# Side-chain substitutions in a nanobody against ribosomal protein bS18

A helical phenylalanine, next in sequence to an arginine, offers the only aromatic ring that our starting nanobody packs against on bacterial small ribosomal subunit protein bS18. Much of the remaining site is charged.

Target sequence: MIKNCPFCQEKDLEINYQDTETLFRFTSGQAKIITPKRTGVCAKHQRQLAKAIKRARVMGLMPFIRK

Starting nanobody: QVQLVESGGGLVQAGGSLRLSCGASGTDITVLWTGWYRQASGKQRELVASITLDGRTKYADSVKGRFTISRDNAKNTVYLQMNSLKPEDTAVYYCKAIILRYERVSSYWGQGTQVTVSS

A model of the two together, with the target as the first chain:
């Protein structure tokens, strides 16, 4: 279980698919989403992050995973 | 490694203005969220204003219309413009930042800066 998730600490810090600058920071050079073990993001917010990134990709705001 | 440095505090008469700065330094940092807290003597620390990386802001009711938070991404610095200051705004003001560094997201606190508003 991830403790002290930063997104849990502050209500104002929310995950938004339009904020691609933030979302890019949670992806690797191959555009894969960085694991919660590395970031310290809890399971709830990791799911929100993944959903936001998927939506941003569908909308053409972010690239899909590169091999 | 990551440091937050507050500045801009001081003594001011009621009705006056001050601008606080919170500068973040460190290698490979992204400041996702910055908040200004204040703590008056004998009281709990309270959040007065916050700003996200994409510029969304929030304010405590007690400071709405008087305080404005802003950020300069080029300098990794967040400002709190405090206008129409009142004696009850007297407190130590602390910045808190939620920072992504080397793929890890963590929170950091500055050392605090004193703001004193005389009547």
């Amino acid at each position: 279980m991830i403790k002290n998730c930063p997104f849990c600490q502050e209500k104002d810090l929310e995950i938004n698919y339009q904020d691609t600058e933030t979302l890019f920071r949670f992806t690797s050079g191959q555009a894969k989403i960085i694991t919660p073990k590395r970031t310290g993001v809890c399971a709830k917010h990791q799911r929100q992050l993944a959903k936001a990134i998927k939506r941003a990709r569908v909308m053409g705001l972010m690239p899909f995973i590169r091999k | 490694q990551v440091q937050l440095v507050e500045s801009g505090g001081g003594l001011v008469q009621a009705g006056g203005s001050l601008r606080l700065s919170c500068g973040a330094s460190g290698t490979d940092i992204t400041v996702l969220w910055t908040g200004w807290y204040r703590q008056a003597s004998g009281k709990q620390r309270e959040l007065v204003a916050s700003i996200t990386l994409d510029g969304r802001t929030k304010y405590a009711d007690s400071v709405k219309g008087r305080f404005t938070i802003s950020r300069d991404n080029a300098k990794n610095t967040v400002y709190l413009q405090m206008n129409s200051l009142k004696p009850e705004d007297t407190a130590v003001y602390y910045c808190k930042a939620i920072i992504l560094r080397y793929e890890r997201v963590s929170s950091y606190w500055g050392q605090g800066t004193q703001v004193t508003v005389s009547s």

Numbering is sequential along each chain, without antibody conventions. All structures and binding effects here are computed predictions, and none is an experimental measurement.

Initially, the nanobody's CDR1 meets target Arg25 and Phe26 through Thr30 and Leu32, while its Trp33 lies against target Glu10, Asp12 and Leu13. CDR2 faces the acidic Asp12, Asp19 and Glu21. CDR3 spans the target from Pro6 and Gln9 to Lys37, Arg38 and Thr39. Each mutant is built on and compared with the current lead, beginning with this design.

## L32D/E103L

Predicted affinity is much lower for L32D/E103L. In the lead, CDR1 Leu32 rests on target Phe26, and CDR3 Glu103 contacts target Ile34 and forms a salt bridge with Arg38. The mutant cannot be placed reliably, so its contacts are unknown. Putting a charge beside an aromatic ring and removing an ion pair could both be costly.

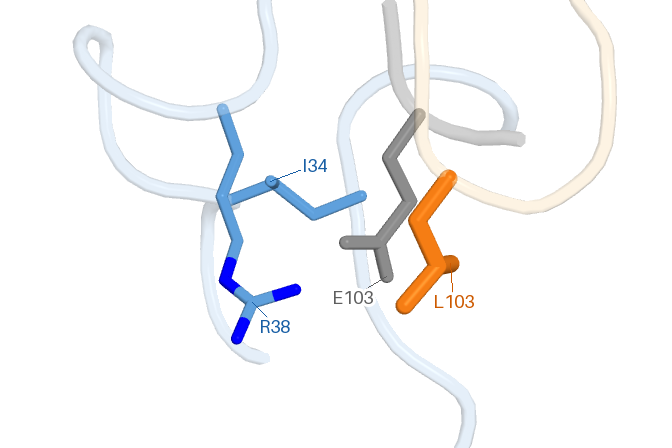
E103L near target Ile34 and Arg38, with the old side chain gray, the new one orange and target residues blue. Only one of the repeated predictions is pictured each time, with dashes for its possible hydrogen bonds; the description keeps to bonds found in a majority of the models.

## L53G/D54S

With L53G/D54S in CDR2, predicted affinity is essentially unchanged. Gly53 gives up leucine's packing on target Glu21, while Ser54 only grazes target Asp19, removing a close pairing of negative charges. Elsewhere, binder Asp28 gains a salt bridge to target Arg25 and binder Lys58 loses one to Asp12. Gains and losses may cancel, and the lead stays.

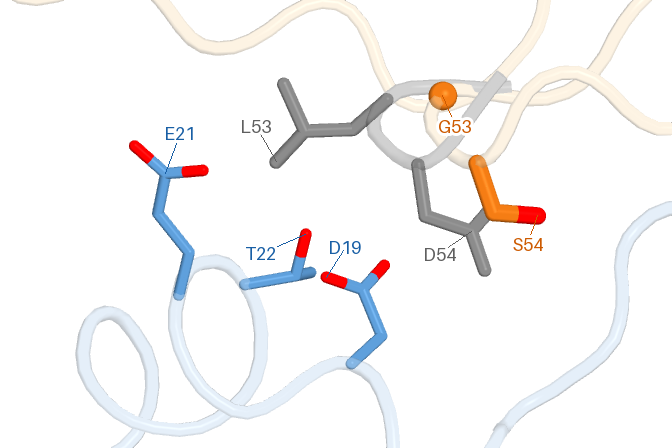
D54S and L53G with target Asp19, Glu21 and Thr22.

## D54F/S107N

D54F/S107N is predicted to destabilize the complex greatly. Binder Asp54 sits against target Asp19, and CDR3 Ser107 hydrogen-bonds to target Gln9. No dependable binding mode emerges for their replacements. Phenylalanine may be too bulky for this polar spot, or asparagine may not fit where serine does.

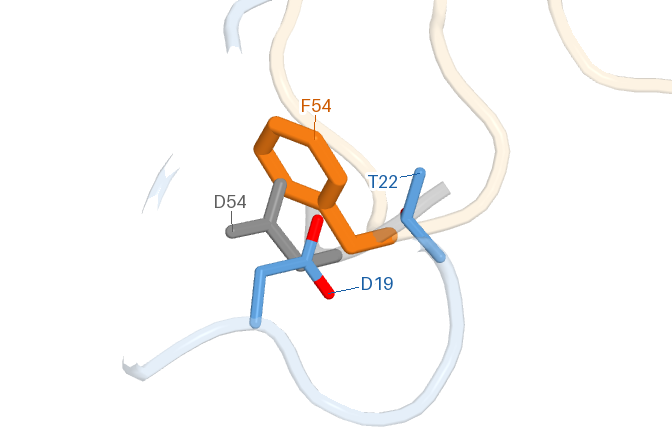
D54F beside target Asp19 and Thr22.

## E103D/R104Y

Predicted affinity decreases sharply with E103D/R104Y in CDR3, and the mutant's placement is uncertain. Aspartate keeps the charge of Glu103 but is one carbon shorter, which could hinder pairing with target Arg38. Tyrosine replaces the arginine that hydrogen-bonds to the backbone of target Lys37. Either substitution could be responsible.

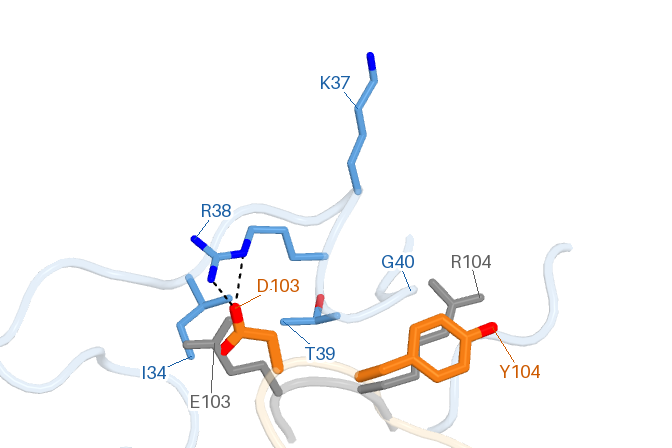
E103D and R104Y with target Ile34, Lys37, Arg38, Thr39 and Gly40.

## L53F/R56L

For L53F/R56L in CDR2, predicted affinity is far lower. The lead's Leu53 lies against target Glu21, and its Arg56 brushes target Asp12, Glu14 and Asn16. Without a trustworthy structure, we can only infer that adding a ring and removing a positive charge suits this acidic surface poorly.

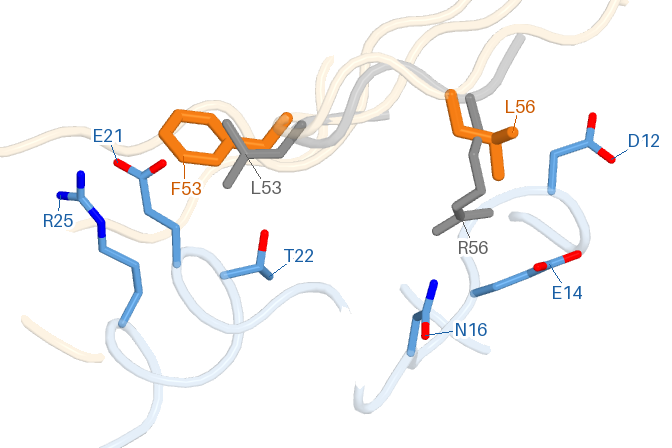
L53F and R56L near target Asp12, Glu14, Asn16, Glu21 and Arg25.

## L100M/V105L

L100M/V105L in CDR3 is predicted to stabilize the complex. Met100 retains leucine's contact with target Arg25 and also reaches Phe26. Leu105 keeps valine's packing on target Pro6 and Phe26 and its backbone hydrogen bond to Thr39, and adds Phe7. Binder Thr30 loses its hydrogen bond to Arg25, while Leu32 gains packing there. Longer nonpolar side chains probably cover the hydrophobic patch more fully. Both substitutions carry forward as the current lead.

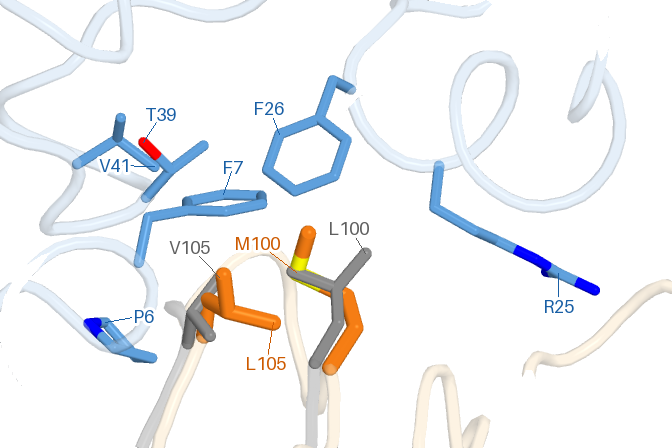
V105L and L100M among target Pro6, Phe7, Arg25, Phe26 and Thr39.

## T30N/L105F

T30N/L105F brings a large decrease in predicted affinity. It replaces the CDR1 threonine resting on target Arg25 and the leucine nestled among target Pro6, Phe7 and Phe26. The model finds no convincing arrangement for the pair. A rigid ring may fit less well than leucine, though Asn30 could also contribute.

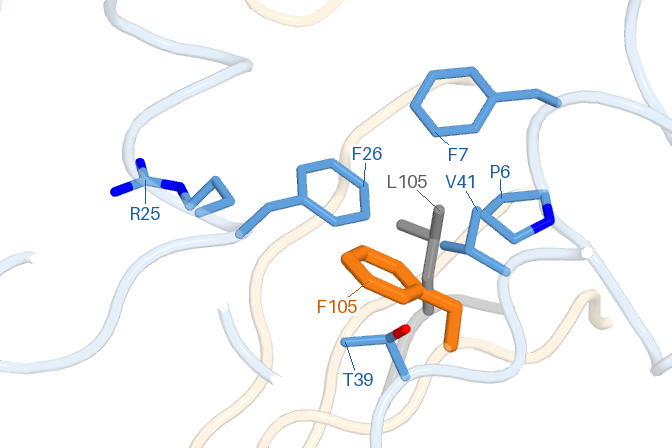
L105F with target Pro6, Phe7, Arg25, Phe26, Thr39 and Val41.

## L105F/S106N

Predicted affinity is much lower with L105F/S106N in CDR3. Phe105 touches target Pro6, Phe26 and Thr39 but loses Phe7 and the backbone hydrogen bond to Thr39. Asn106 loses serine's faint contact with Pro6. Binder Ile98, Met100 and Arg104 also let go of target Leu13, Phe26 and Lys37, respectively, suggesting that the whole loop is disturbed.

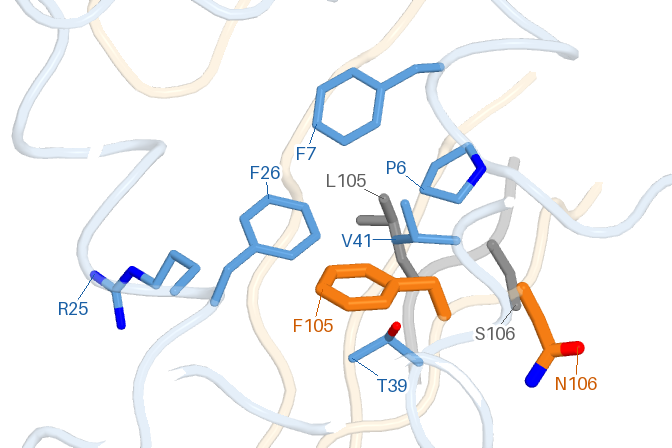
L105F and S106N near target Pro6, Phe7, Phe26 and Thr39.

## L32M/T52I

L32M/T52I leaves predicted affinity about the same. In CDR1, Met32 preserves leucine's contacts with target Arg25 and Phe26 and adds Thr22. In CDR2, Ile52 skims target Asp12 and Asp19, where threonine has no persistent contact. Methionine seems an acceptable nonpolar replacement, but the extra contact brings no evident benefit, and the lead is retained.

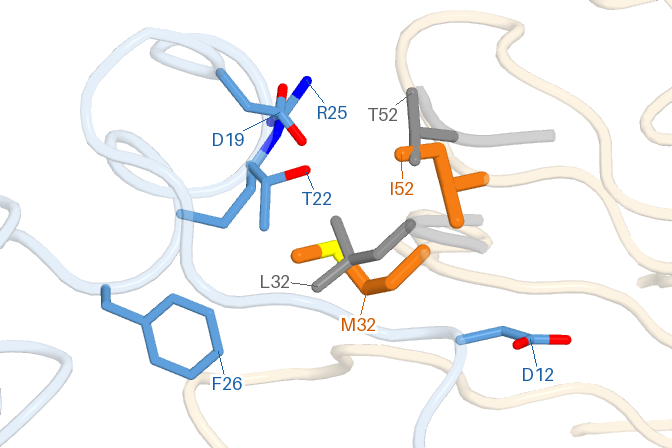
L32M and T52I with target Asp12, Asp19, Thr22, Arg25 and Phe26.

## L53P/I98D

L53P/I98D is predicted to destabilize the complex severely, and it yields no reliable structure. CDR3 Ile98 packs against target Pro6, Glu10 and Leu13, so aspartate would place a negative charge between nonpolar groups and beside another carboxylate. Proline, replacing the leucine on target Glu21, may additionally strain CDR2.

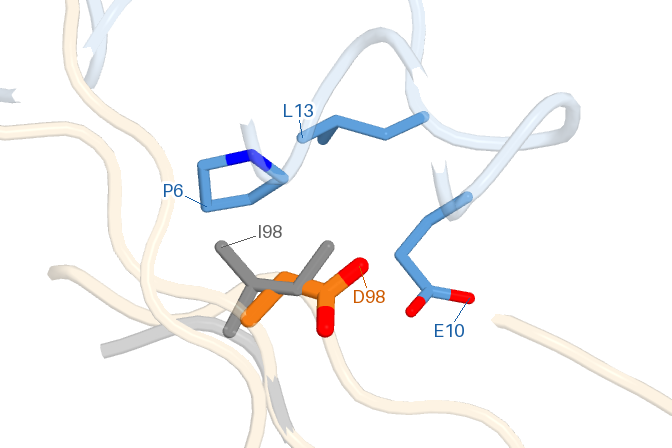
I98D near target Pro6, Glu10 and Leu13, with the mutant overlaid on the earlier design's pose.

## D54N/L105Y

Predicted affinity decreases with D54N/L105Y. Asn54 replaces the like-charge pairing with target Asp19 by a hydrogen bond, although binder Arg56 loses the salt bridge it makes to Asp19 in the current lead. Tyr105 keeps target Pro6, Phe26 and the Thr39 backbone bond but misses Phe7. Poorer packing of the ring may outweigh any benefit in CDR2.

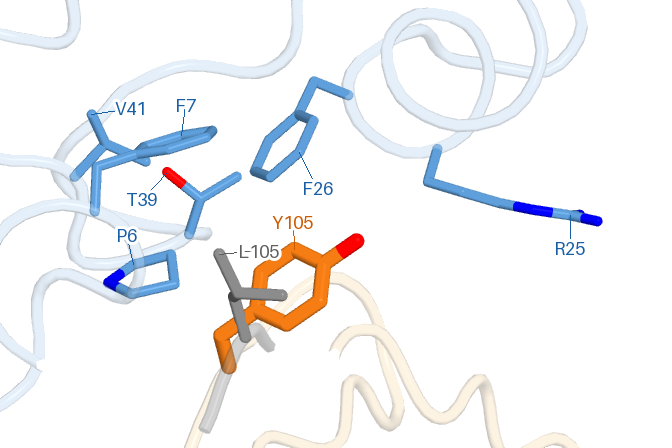
L105Y among target Pro6, Phe7, Arg25, Phe26, Thr39 and Val41.

## K58Y/R104F

The K58Y/R104F mutant has lower predicted affinity. CDR2 Lys58 has no stable contact in the current lead, and tyrosine only brushes target Asp12. Phe104 packs on target Arg38 but forfeits arginine's hydrogen bond to the Lys37 backbone. A phenyl ring cannot donate that bond, which plausibly contributes to the decrease.

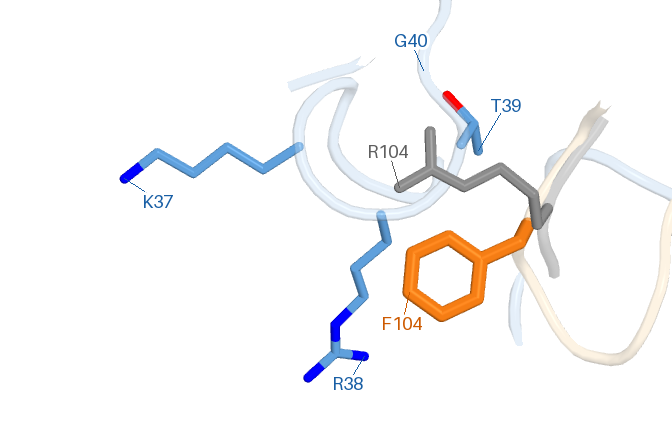
R104F beside target Lys37, Arg38, Thr39 and Gly40.

## L53Y/R56K

Predicted affinity is lower for L53Y/R56K in CDR2. Tyr53 keeps the packing on target Glu21 and adds a hydrogen bond to Arg25, while Lys56 pairs with target Glu14 instead of Asp19. Binder Leu32 loses contact with Arg25. These exchanges look fairly even and do not clearly explain the result.

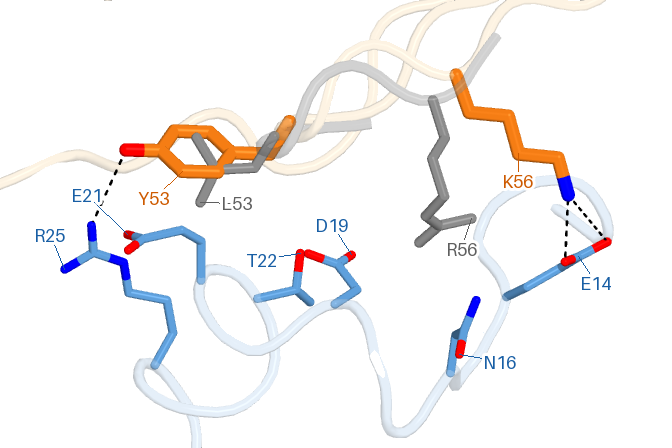
L53Y and R56K with target Glu14, Asp19, Glu21 and Arg25.

## D54N/Y102G

Predicted affinity increases greatly with D54N/Y102G. Asn54 still lies against target Asp19, now without charge repulsion. Neither tyrosine nor glycine at CDR3 position 102 makes lasting target contact, and binder Arg56 and Leu32 lose their links to Asp19 and Arg25, respectively.

Contacts alone do not explain so large a gain. Charge relief may help, and glycine may let CDR3 turn more easily. Since D54N also appears in the unfavorable D54N/L105Y mutant and neither substitution is tested alone, the credit belongs to the pair. It becomes the current lead.

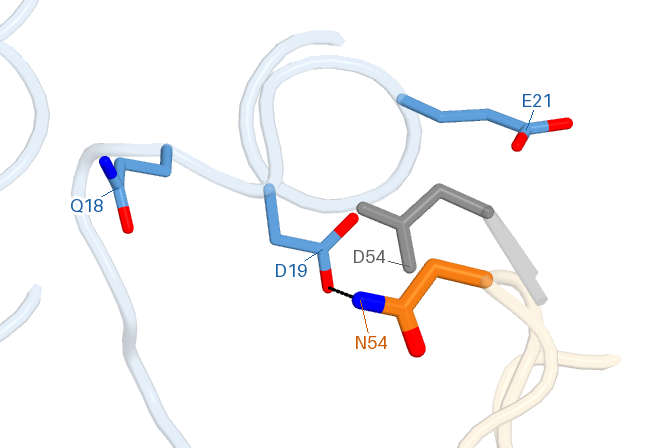
D54N beside target Gln18, Asp19 and Glu21.

## L105F/S106P

L105F/S106P is predicted to destabilize the complex greatly. Phe105 retains target Pro6 and Phe26 but loses Phe7 and the Thr39 backbone bond, and Pro106 loses serine's slight contact with Pro6. The nanobody shifts, gaining contacts at target Asp12 and Asp19 while CDR1 surrenders packing on Arg25, Phe26 and Glu10. A bulky ring next to a restrictive proline may keep CDR3 from seating properly.

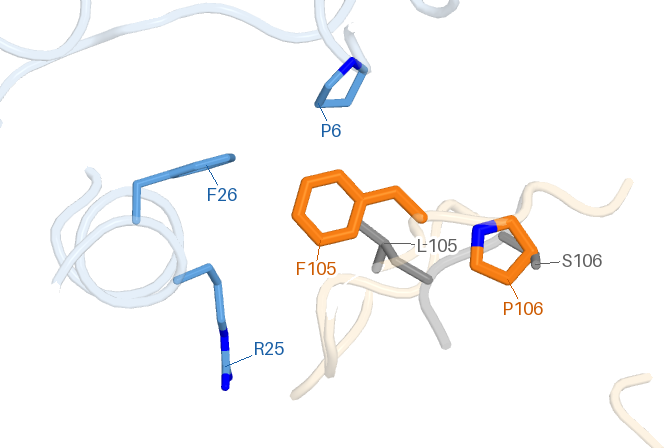
L105F and S106P near target Pro6, Arg25 and Phe26, with the old binder overlaid on the new pose.

## W33Y/L105V

With W33Y/L105V, predicted affinity decreases. CDR1 Tyr33 gains a hydrogen bond to target Glu10 but loses tryptophan's contact with Leu13, and binder Ser50 loses its bond to target Asp12. Val105 keeps the Thr39 backbone bond yet falls short of target Phe7. Both side chains are smaller, so reduced nonpolar coverage is a likely cause.

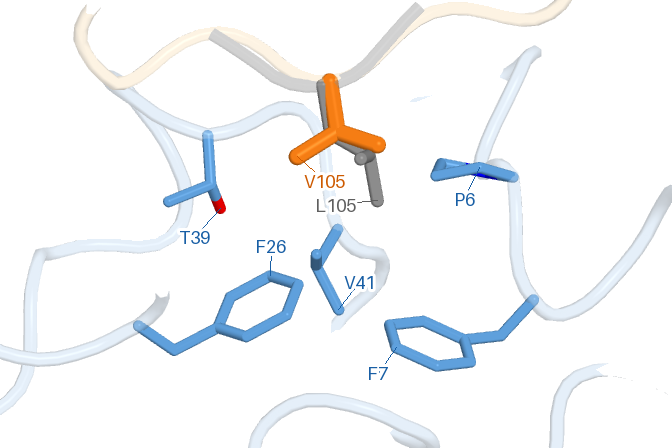
L105V with target Pro6, Phe7, Phe26, Thr39 and Val41.

## What the predictions favor against bS18

The best design carries D54N/L100M/Y102G/V105L. Its predicted affinity is much higher than that of the starting nanobody, and its interface is modelled with confidence.

Final nanobody: QVQLVESGGGLVQAGGSLRLSCGASGTDITVLWTGWYRQASGKQRELVASITLNGRTKYADSVKGRFTISRDNAKNTVYLQMNSLKPEDTAVYYCKAIIMRGERLSSYWGQGTQVTVSS

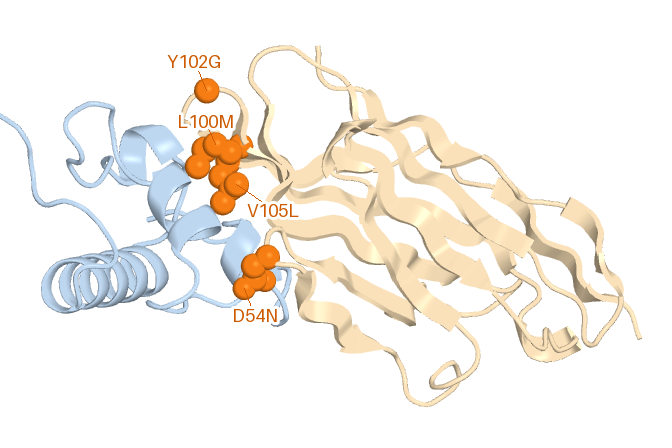
The final complex, with the target pale blue, the binder pale orange and side chains that differ from the start as orange spheres.

The predictions favor aliphatic side chains over the target's nonpolar patch: binder Leu105 against Pro6, Phe7 and Phe26, Met100 against Arg25 and Phe26, leucine or methionine at 32, and Ile98 against Pro6 and Leu13. Only leucine, among the residues tried at 105, reaches Phe7, and it preserves the backbone bond to Thr39.

Polar partners surround this core. Binder Tyr37 and Lys96 engage target Glu10, Ser50 and Lys58 engage Asp12, and the broad ring of Trp33 covers both acids and Leu13. In the final model, binder Arg56 pairs with target Glu14 and Glu103 with Arg38, while Arg104 bonds to the Lys37 backbone and Ser107 to Gln9. Neutral Asn54 opposite target Asp19 is favored together with Gly102.

The predictions argue against aromatic residues at binder positions 53, 104 and especially 105, acidic residues at 32 or 98, and shortening or neutralizing Glu103. Because every mutant changes two positions, each of these preferences remains an inference from paired substitutions.